Student: The target is an archaeal adenylate kinase, possibly just one domain of it: MKVFIVTGSVCTGKTTLAKLIAKKHHAIYINVNELIKEYKLYSNYDKKFKSYIVDSKKLNKFLIRLIKNSRNNLVLDSHLTHYLPSKYVDLCYVTKCELKELKKRLMKRRYSKEKVRENLDAEILDVCLVEALENKHKVKVIDTTKGINL

The starting minibinder is: MKKEFKRLIELAKDLFKDVKKDSEDYKELSKIYKAIQKNVNKDNKEVYKKLRKDLHDFVKDYRGTSPGLRLNN

Modelled complex:
């Protein structure tokens, strides 16, 4: 049984890539952001950004249990999946996107200017890639600006 | 590294719009910004990594959380 995670800044093409990986590896696609909402895996609400602050300890406990109970290959899709301990993950994909294109995608979601700025900052600061490497994941970087090549 | 340093410069310039002038945060951001500017043309990967971390730490402290830790739906 193999576990793939797909992380990257918001709107960098994680879901499209995750579904392609799921097809390629006969894996179950898991929308982790929907699980966070459904099982309330957050600690606080940020009124300025109108968003929940995710509790990584709660999220990891939930995802580890999901992994241990699965007989199928899994693809876990969220910009927060790289906080999983690397011993539970076979390969971590990090999606990236050029800033001009990323801004266009973020604006289409009708996010506030503050949300757009914060998500652009996350990509500029390379948060997902840096944190995935710090957590000792085996990483494959995928640039989705002009589409996805697996 | 010139493109990557220029992106850090743009981020810092945008932060200066929010940071109160003459505050301790303004002084700290100014130090980071000047260091980034000094190195933009030097193609030094290790210096880039340090300055990116310095700017990330500033953003985390100033905004109260790391960029991207929020559930954005």
């Amino acid at each position: 049984m193999k576990v793939f995670i797909v992380t990257g800044s918001v709107c960098t093409g994680k879901t499209t890539l995750a579904k392609l990986i799921a097809k390629k590896h006969h894996a179950i696609y898991i929308n982790v952001n929907e699980l966070i909402k459904e099982y309330k895996l957050y600690s606080n609400y940020d009124k300025k950004f109108k968003s929940y602050i995710v509790d990584s300890k709660k999220l990891n406990k939930f995802l580890i249990r999901l992994i241990k109970n699965s007989r199928n290959n899994l693809v876990l899709d969220s910009h927060l999946t790289h906080y999983l301990p690397s011993k539970y993950v076979d390969l971590c994909y990090v999606t990236k996107c050029e800033l001009k294109e990323l801004k266009k995608r973020l604006m289409k979601r009708r996010y506030s200017k503050e949300k757009v700025r914060e998500n652009l900052d996350a990509e500029i600061l390379d948060v997902c890639l840096v944190e995935a490497l710090e957590n000792k994941h085996k990483v494959k970087v995928i640039d989705t600006t002009k589409g996805i090549n697996l | 590294m010139k493109k990557e340093f220029k992106r850090l410069i743009e981020l810092a310039k945008d932060l200066f719009k929010d940071v109160k002038k003459d505050s301790e945060d303004y002084k700290e951001l100014s130090k980071i910004y000047k260091a980034i500017q000094k190195n933009v043309n030097k193609d030094n990967k290790e210096v880039y990594k340090k300055l990116r971390k310095d700017l990330h730490d500033f953003v985390k402290d100033y905004r109260g959380t790391s960029p991207g830790l929020r559930l954005n739906n």

What is the site like?

Tutor: It includes a largely helical stretch of the target, where hydrophobic Ile124, Leu125 and Val127 lie among charged residues, along with the regions around His79, Tyr52 and Ile36. All structures here are computed, and every verdict on binding is a prediction from a modelled interface, not a measurement.

Student: Lys3, in the binder's first helix, has no stable target contact. I'm deciding whether to order Lys3Asn. Does it bind better or worse than the start?

Tutor: Neither; predicted binding is about the same, so Lys3 stays. Asn3 finds no lasting partner either, which probably explains the indifference.

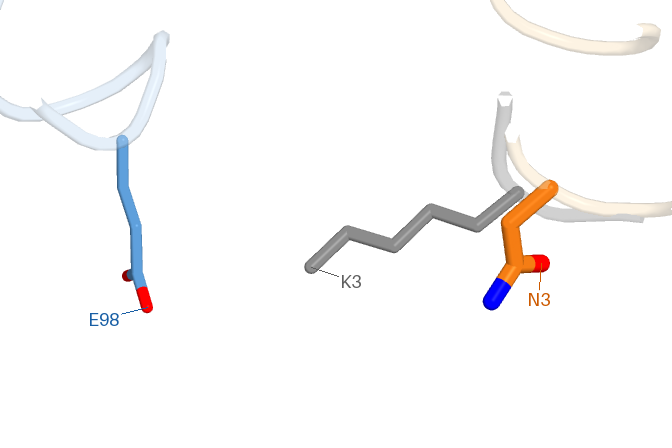
Lys3Asn near target Glu98, with the old side chain gray, the new one orange and the target blue. In every panel, a dashed line is a polar contact in that particular model; the description keeps to bonds found in a majority of the models.

Student: Binder Asp14 forms a salt bridge with target Arg117, and Gly68, in the binder's tail loop, hydrogen-bonds through its backbone to target His79. Does Asp14Glu with Gly68Pro bind more poorly, as my colleague thinks?

Tutor: Yes, the prediction agrees, and neither swap is kept. Glu14 loses the bridge, while Pro68 keeps the hydrogen bond and reaches target Val127. The lost bridge or a stiffened loop could be responsible; the pair doesn't separate them.

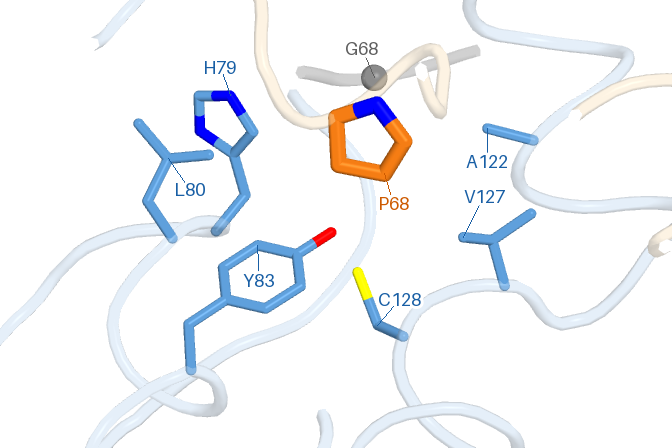
Gly68Pro among target His79, Tyr83, Ala122 and Val127.

Student: Leu11, in the first helix, rests against target Asp121, Ile124 and Leu125. Is Leu11Ala harmful or helpful?

Tutor: Harmful, in the model, so Leu11 stays. Alanine only grazes Asp121 and Ile124, and the salt bridges from binder Asp14 and Arg63 disappear. Leucine's bulk probably seats the helix on this patch.

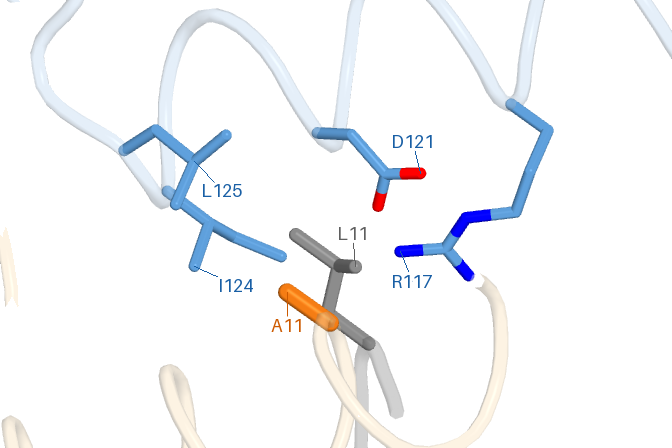
Leu11Ala facing target Arg117, Asp121, Ile124 and Leu125.

Student: Leu69 in the tail touches target Tyr83. Before I order Leu69Phe, does it bind better or worse?

Tutor: Neither; computed binding is similar, and the swap is set aside. The ring keeps Tyr83 and adds target Val54, Ser56 and Leu80, so touching more residues doesn't guarantee a gain.

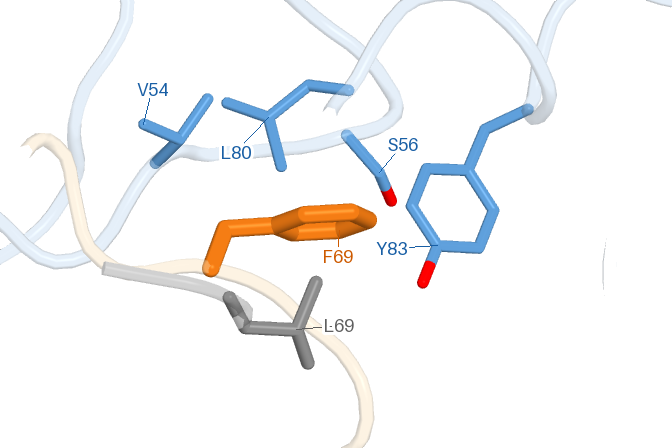
Leu69Phe beside target Val54, Ser56, Leu80 and Tyr83.

Student: His56, in the binder's third helix, lies against target Leu125 and Val127. My colleague expects His56Phe to bind more poorly. Is that so?

Tutor: No, it is predicted to bind more strongly, and it becomes the working design. Phenylalanine touches the same residues, but its nonpolar ring probably suits these greasy side chains better than polar histidine does.

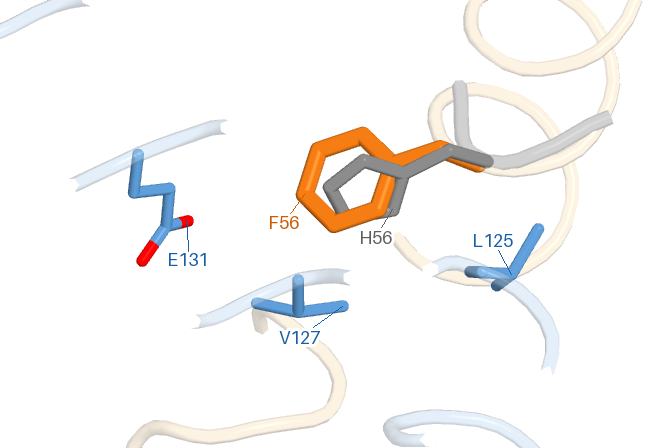
His56Phe with target Leu125, Val127 and Glu131.

Student: Arg7, in the first helix, contacts target Leu99. Does Arg7Lys help or harm the complex?

Tutor: Neither; it is predicted to be roughly neutral and isn't adopted. Lysine keeps the Leu99 contact, and one long, positive side chain apparently stands in for another.

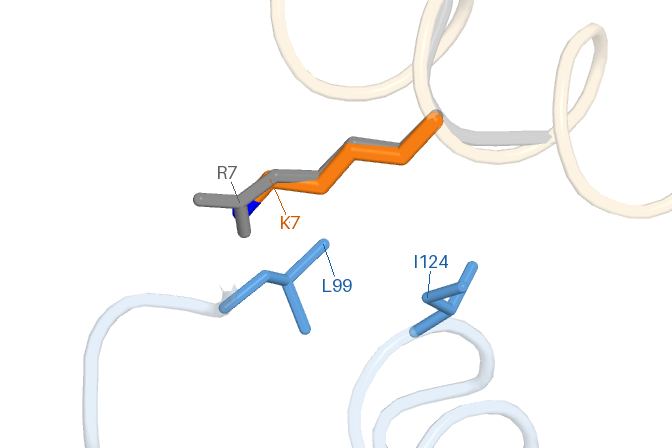
Arg7Lys near target Leu99 and Ile124.

Student: In the tail, Thr65 just brushes target Ile53, while Leu69 touches target Tyr83 and shares a backbone hydrogen bond with target Val54. If I order Thr65Val with Leu69Met, should I expect better or worse binding?

Tutor: Better; predicted binding improves, and both join the working design. Val65 settles against Ile53. Met69 keeps the backbone bond and nestles against target Val54, Leu80 and Tyr83. Improved hydrophobic fit is a plausible reason, but neither swap can be credited alone.

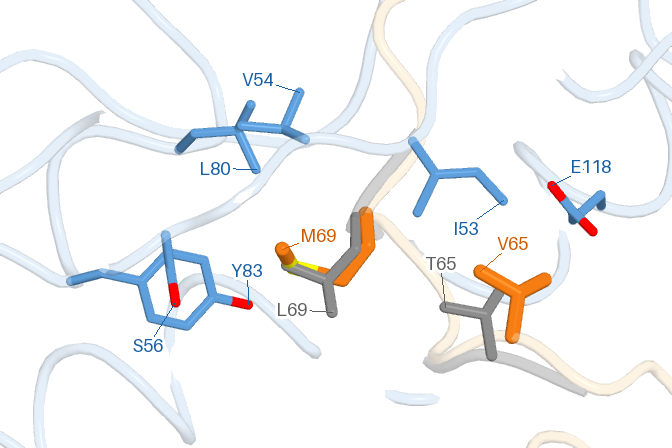
Thr65Val and Leu69Met with target Ile53, Val54, Leu80 and Tyr83.

Student: Pro67 in the tail only skims target Leu125 and Val127. My colleague thinks Pro67Leu weakens binding. What is your opinion?

Tutor: The model agrees: binding is far worse, so proline stays. Leucine does pack against target Ala122 and Val127, and the contacts don't readily explain so large a drop. Perhaps proline's ring holds the loop in a useful shape.

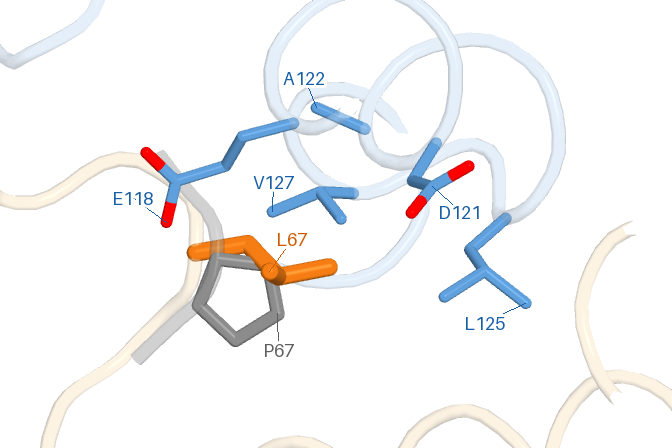
Pro67Leu near target Ala122, Leu125 and Val127.

Student: The binder's terminal Asn73 hydrogen-bonds to target Lys37 and, through its backbone, to target Arg109 and Tyr111. Is Asn73Gln harmful or helpful?

Tutor: Roughly neutral by prediction, so Asn73 remains. Glutamine trades those bonds for glancing contacts with target Lys50, Tyr52, Tyr111 and Lys115. The tail's tip may be mobile enough that its bonds count for little.

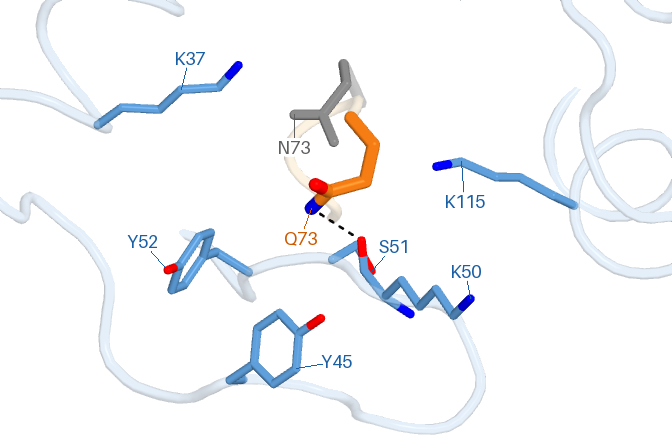
Asn73Gln with target Lys37, Lys50, Tyr52 and Lys115.

Student: Back to binder Arg7, which leans on target Leu99. I'm considering ordering Arg7Glu. Does it bind better or worse than the working design?

Tutor: Better; modelled binding improves, and Glu7 is carried forward. It touches target Leu99 and Ile124, and the pose shifts, with new salt bridges from binder Asp18 to target Lys48 and binder Arg52 to target Asp126. Since lysine changes little, losing the positive charge or gaining a negative one may favor this seating.

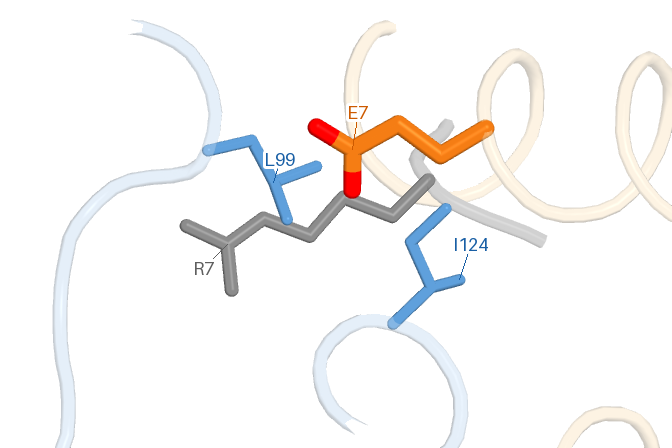
Arg7Glu beside target Leu99 and Ile124.

Student: Tyr48, in the third helix, lightly touches target Ile124. Is my colleague right that Tyr48Lys binds more poorly?

Tutor: Yes, predicted binding drops, and tyrosine is retained. The new lysine has no stable contact, and binder Arg52 loses its bridge to target Asp126. Tyrosine may help position that neighbor, a turn along the helix.

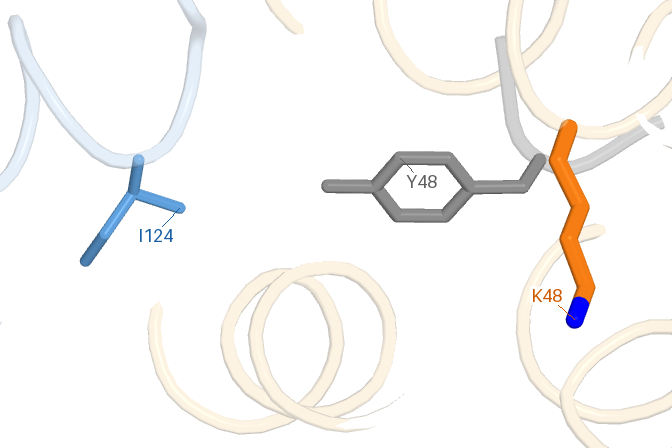
Tyr48Lys near target Ile124.

Student: Binder Pro67 now sits against target Leu125 and Val127. Is Pro67Lys helpful or harmful?

Tutor: Very harmful, according to the prediction, so it is dropped. Lysine makes no lasting contact, and binder Gly68 loses its backbone bond to target Glu118. With both greasy and charged replacements faring badly, proline's backbone constraint looks like the important feature.

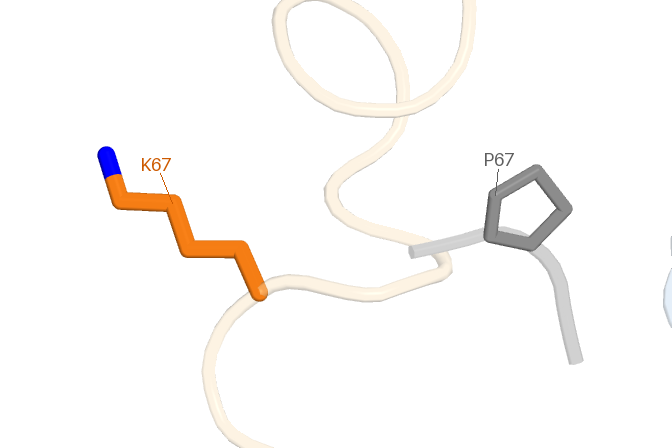
Pro67Lys, with the old binder laid onto the new pose and no target residue near enough to draw.

Student: Leu55, in the third helix, meets target Leu125. Would a Leu55Gly variant, if I ordered it, bind better or worse?

Tutor: Far worse, as computed, so Leu55 stays. The model cannot place this variant reliably, leaving no new contacts to describe. Glycine removes the hydrophobic side chain and may also destabilize the helix.

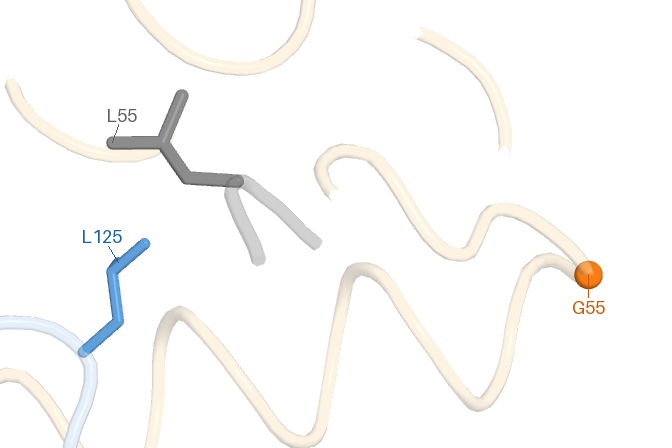
Leu55Gly laid onto the earlier design's pose, beside target Leu125.

Student: Asp18, in the first helix, pairs with target Lys48, and binder Gly68's backbone bonds to target Glu118. My colleague suspects Asp18Glu with Gly68His binds more poorly. True?

Tutor: Yes, predicted binding is much weaker, and neither is kept. Glu18 scarcely reaches Lys48. His68 bonds to target His79 instead and contacts target Ala122, Val127 and Cys128, while binder Pro67 and Met69 lose some packing. Histidine may crowd the loop, though the lost salt bridge could also matter.

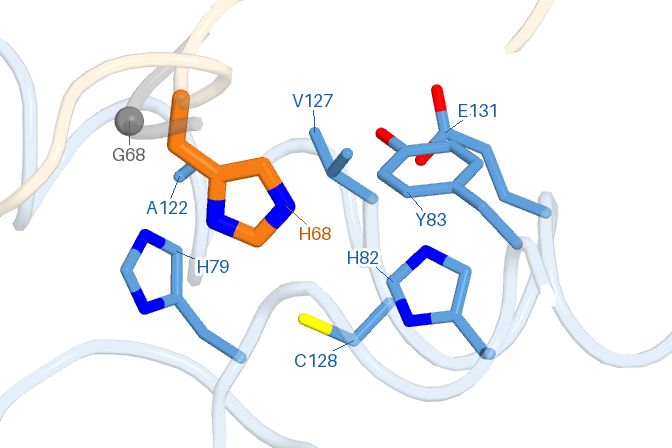
Gly68His among target His79, Ala122, Val127 and Cys128.

Student: Leu71 in the tail lies against target Asn33, Ile36, Lys37 and Tyr52, and bonds to Tyr52 backbone to backbone. Does Leu71Lys harm or help?

Tutor: It harms predicted binding, so leucine remains. Lysine keeps the backbone bond, Asn33 and Ile36, but stops packing against Lys37 and Tyr52. Its positive charge is probably unwelcome beside target Lys37.

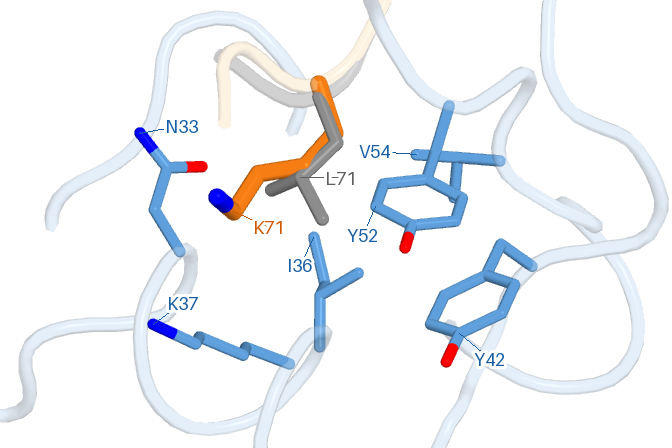
Leu71Lys with target Asn33, Ile36, Lys37 and Tyr52.

Student: Asn72 in the tail uses its backbone to hydrogen-bond to target Ser51 and Lys115. I'm weighing an order for Asn72Gly. Better or worse?

Tutor: Neither; expected binding is comparable, and the working design stands. Glycine keeps the Lys115 bond but loses Ser51, and the asparagine side chain seems to contribute little.

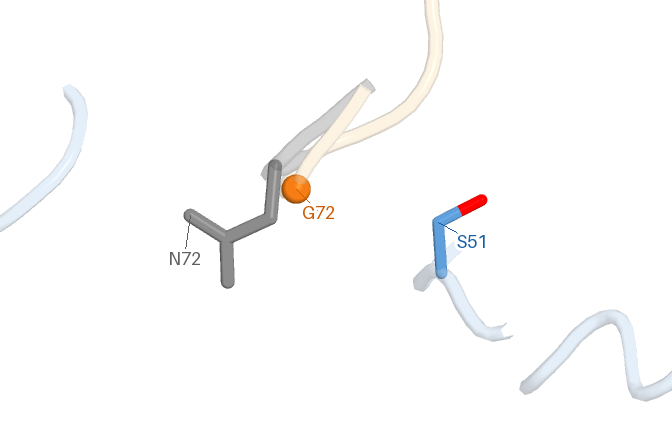
Asn72Gly near target Ser51.

Student: Which design is best overall?

Tutor: The one carrying Arg7Glu, His56Phe, Thr65Val and Leu69Met. Its interface is confidently modelled, and it is predicted to bind far better than the start: MKKEFKELIELAKDLFKDVKKDSEDYKELSKIYKAIQKNVNKDNKEVYKKLRKDLFDFVKDYRGVSPGMRLNN

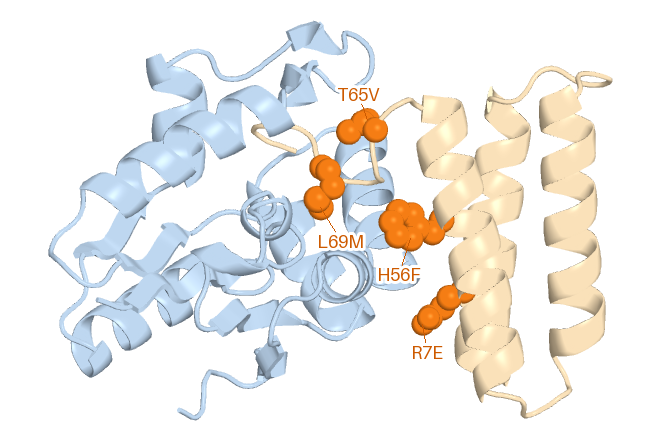
The whole final complex, with the target pale blue, the binder pale orange and side chains that differ from the start as orange spheres.

Student: So what does this target want from a binder?

Tutor: The predictions favor hydrophobic side chains around target Leu125, supplied by binder Leu11, Leu55 and Phe56, with Tyr48 apparently in support. They prefer glutamate to a positive residue at binder position 7, in a pose with salt bridges to target Lys48 and Asp126.

In the tail, they favor rigid Pro67, nonpolar Leu71 against target Ile36 and Tyr52, and Val65 with Met69 as a pair. Binder Arg70 bridges to target Asp46 and Glu118, though no swap tests it. Binder positions 3, 72 and 73 tolerate the changes tried.

They argue against shrinking Leu11 or Leu55, replacing Pro67, or putting lysine at binder position 48 or 71. Keeping Gly68, Asp14 and Asp18 looks prudent too, although that evidence comes only from paired swaps.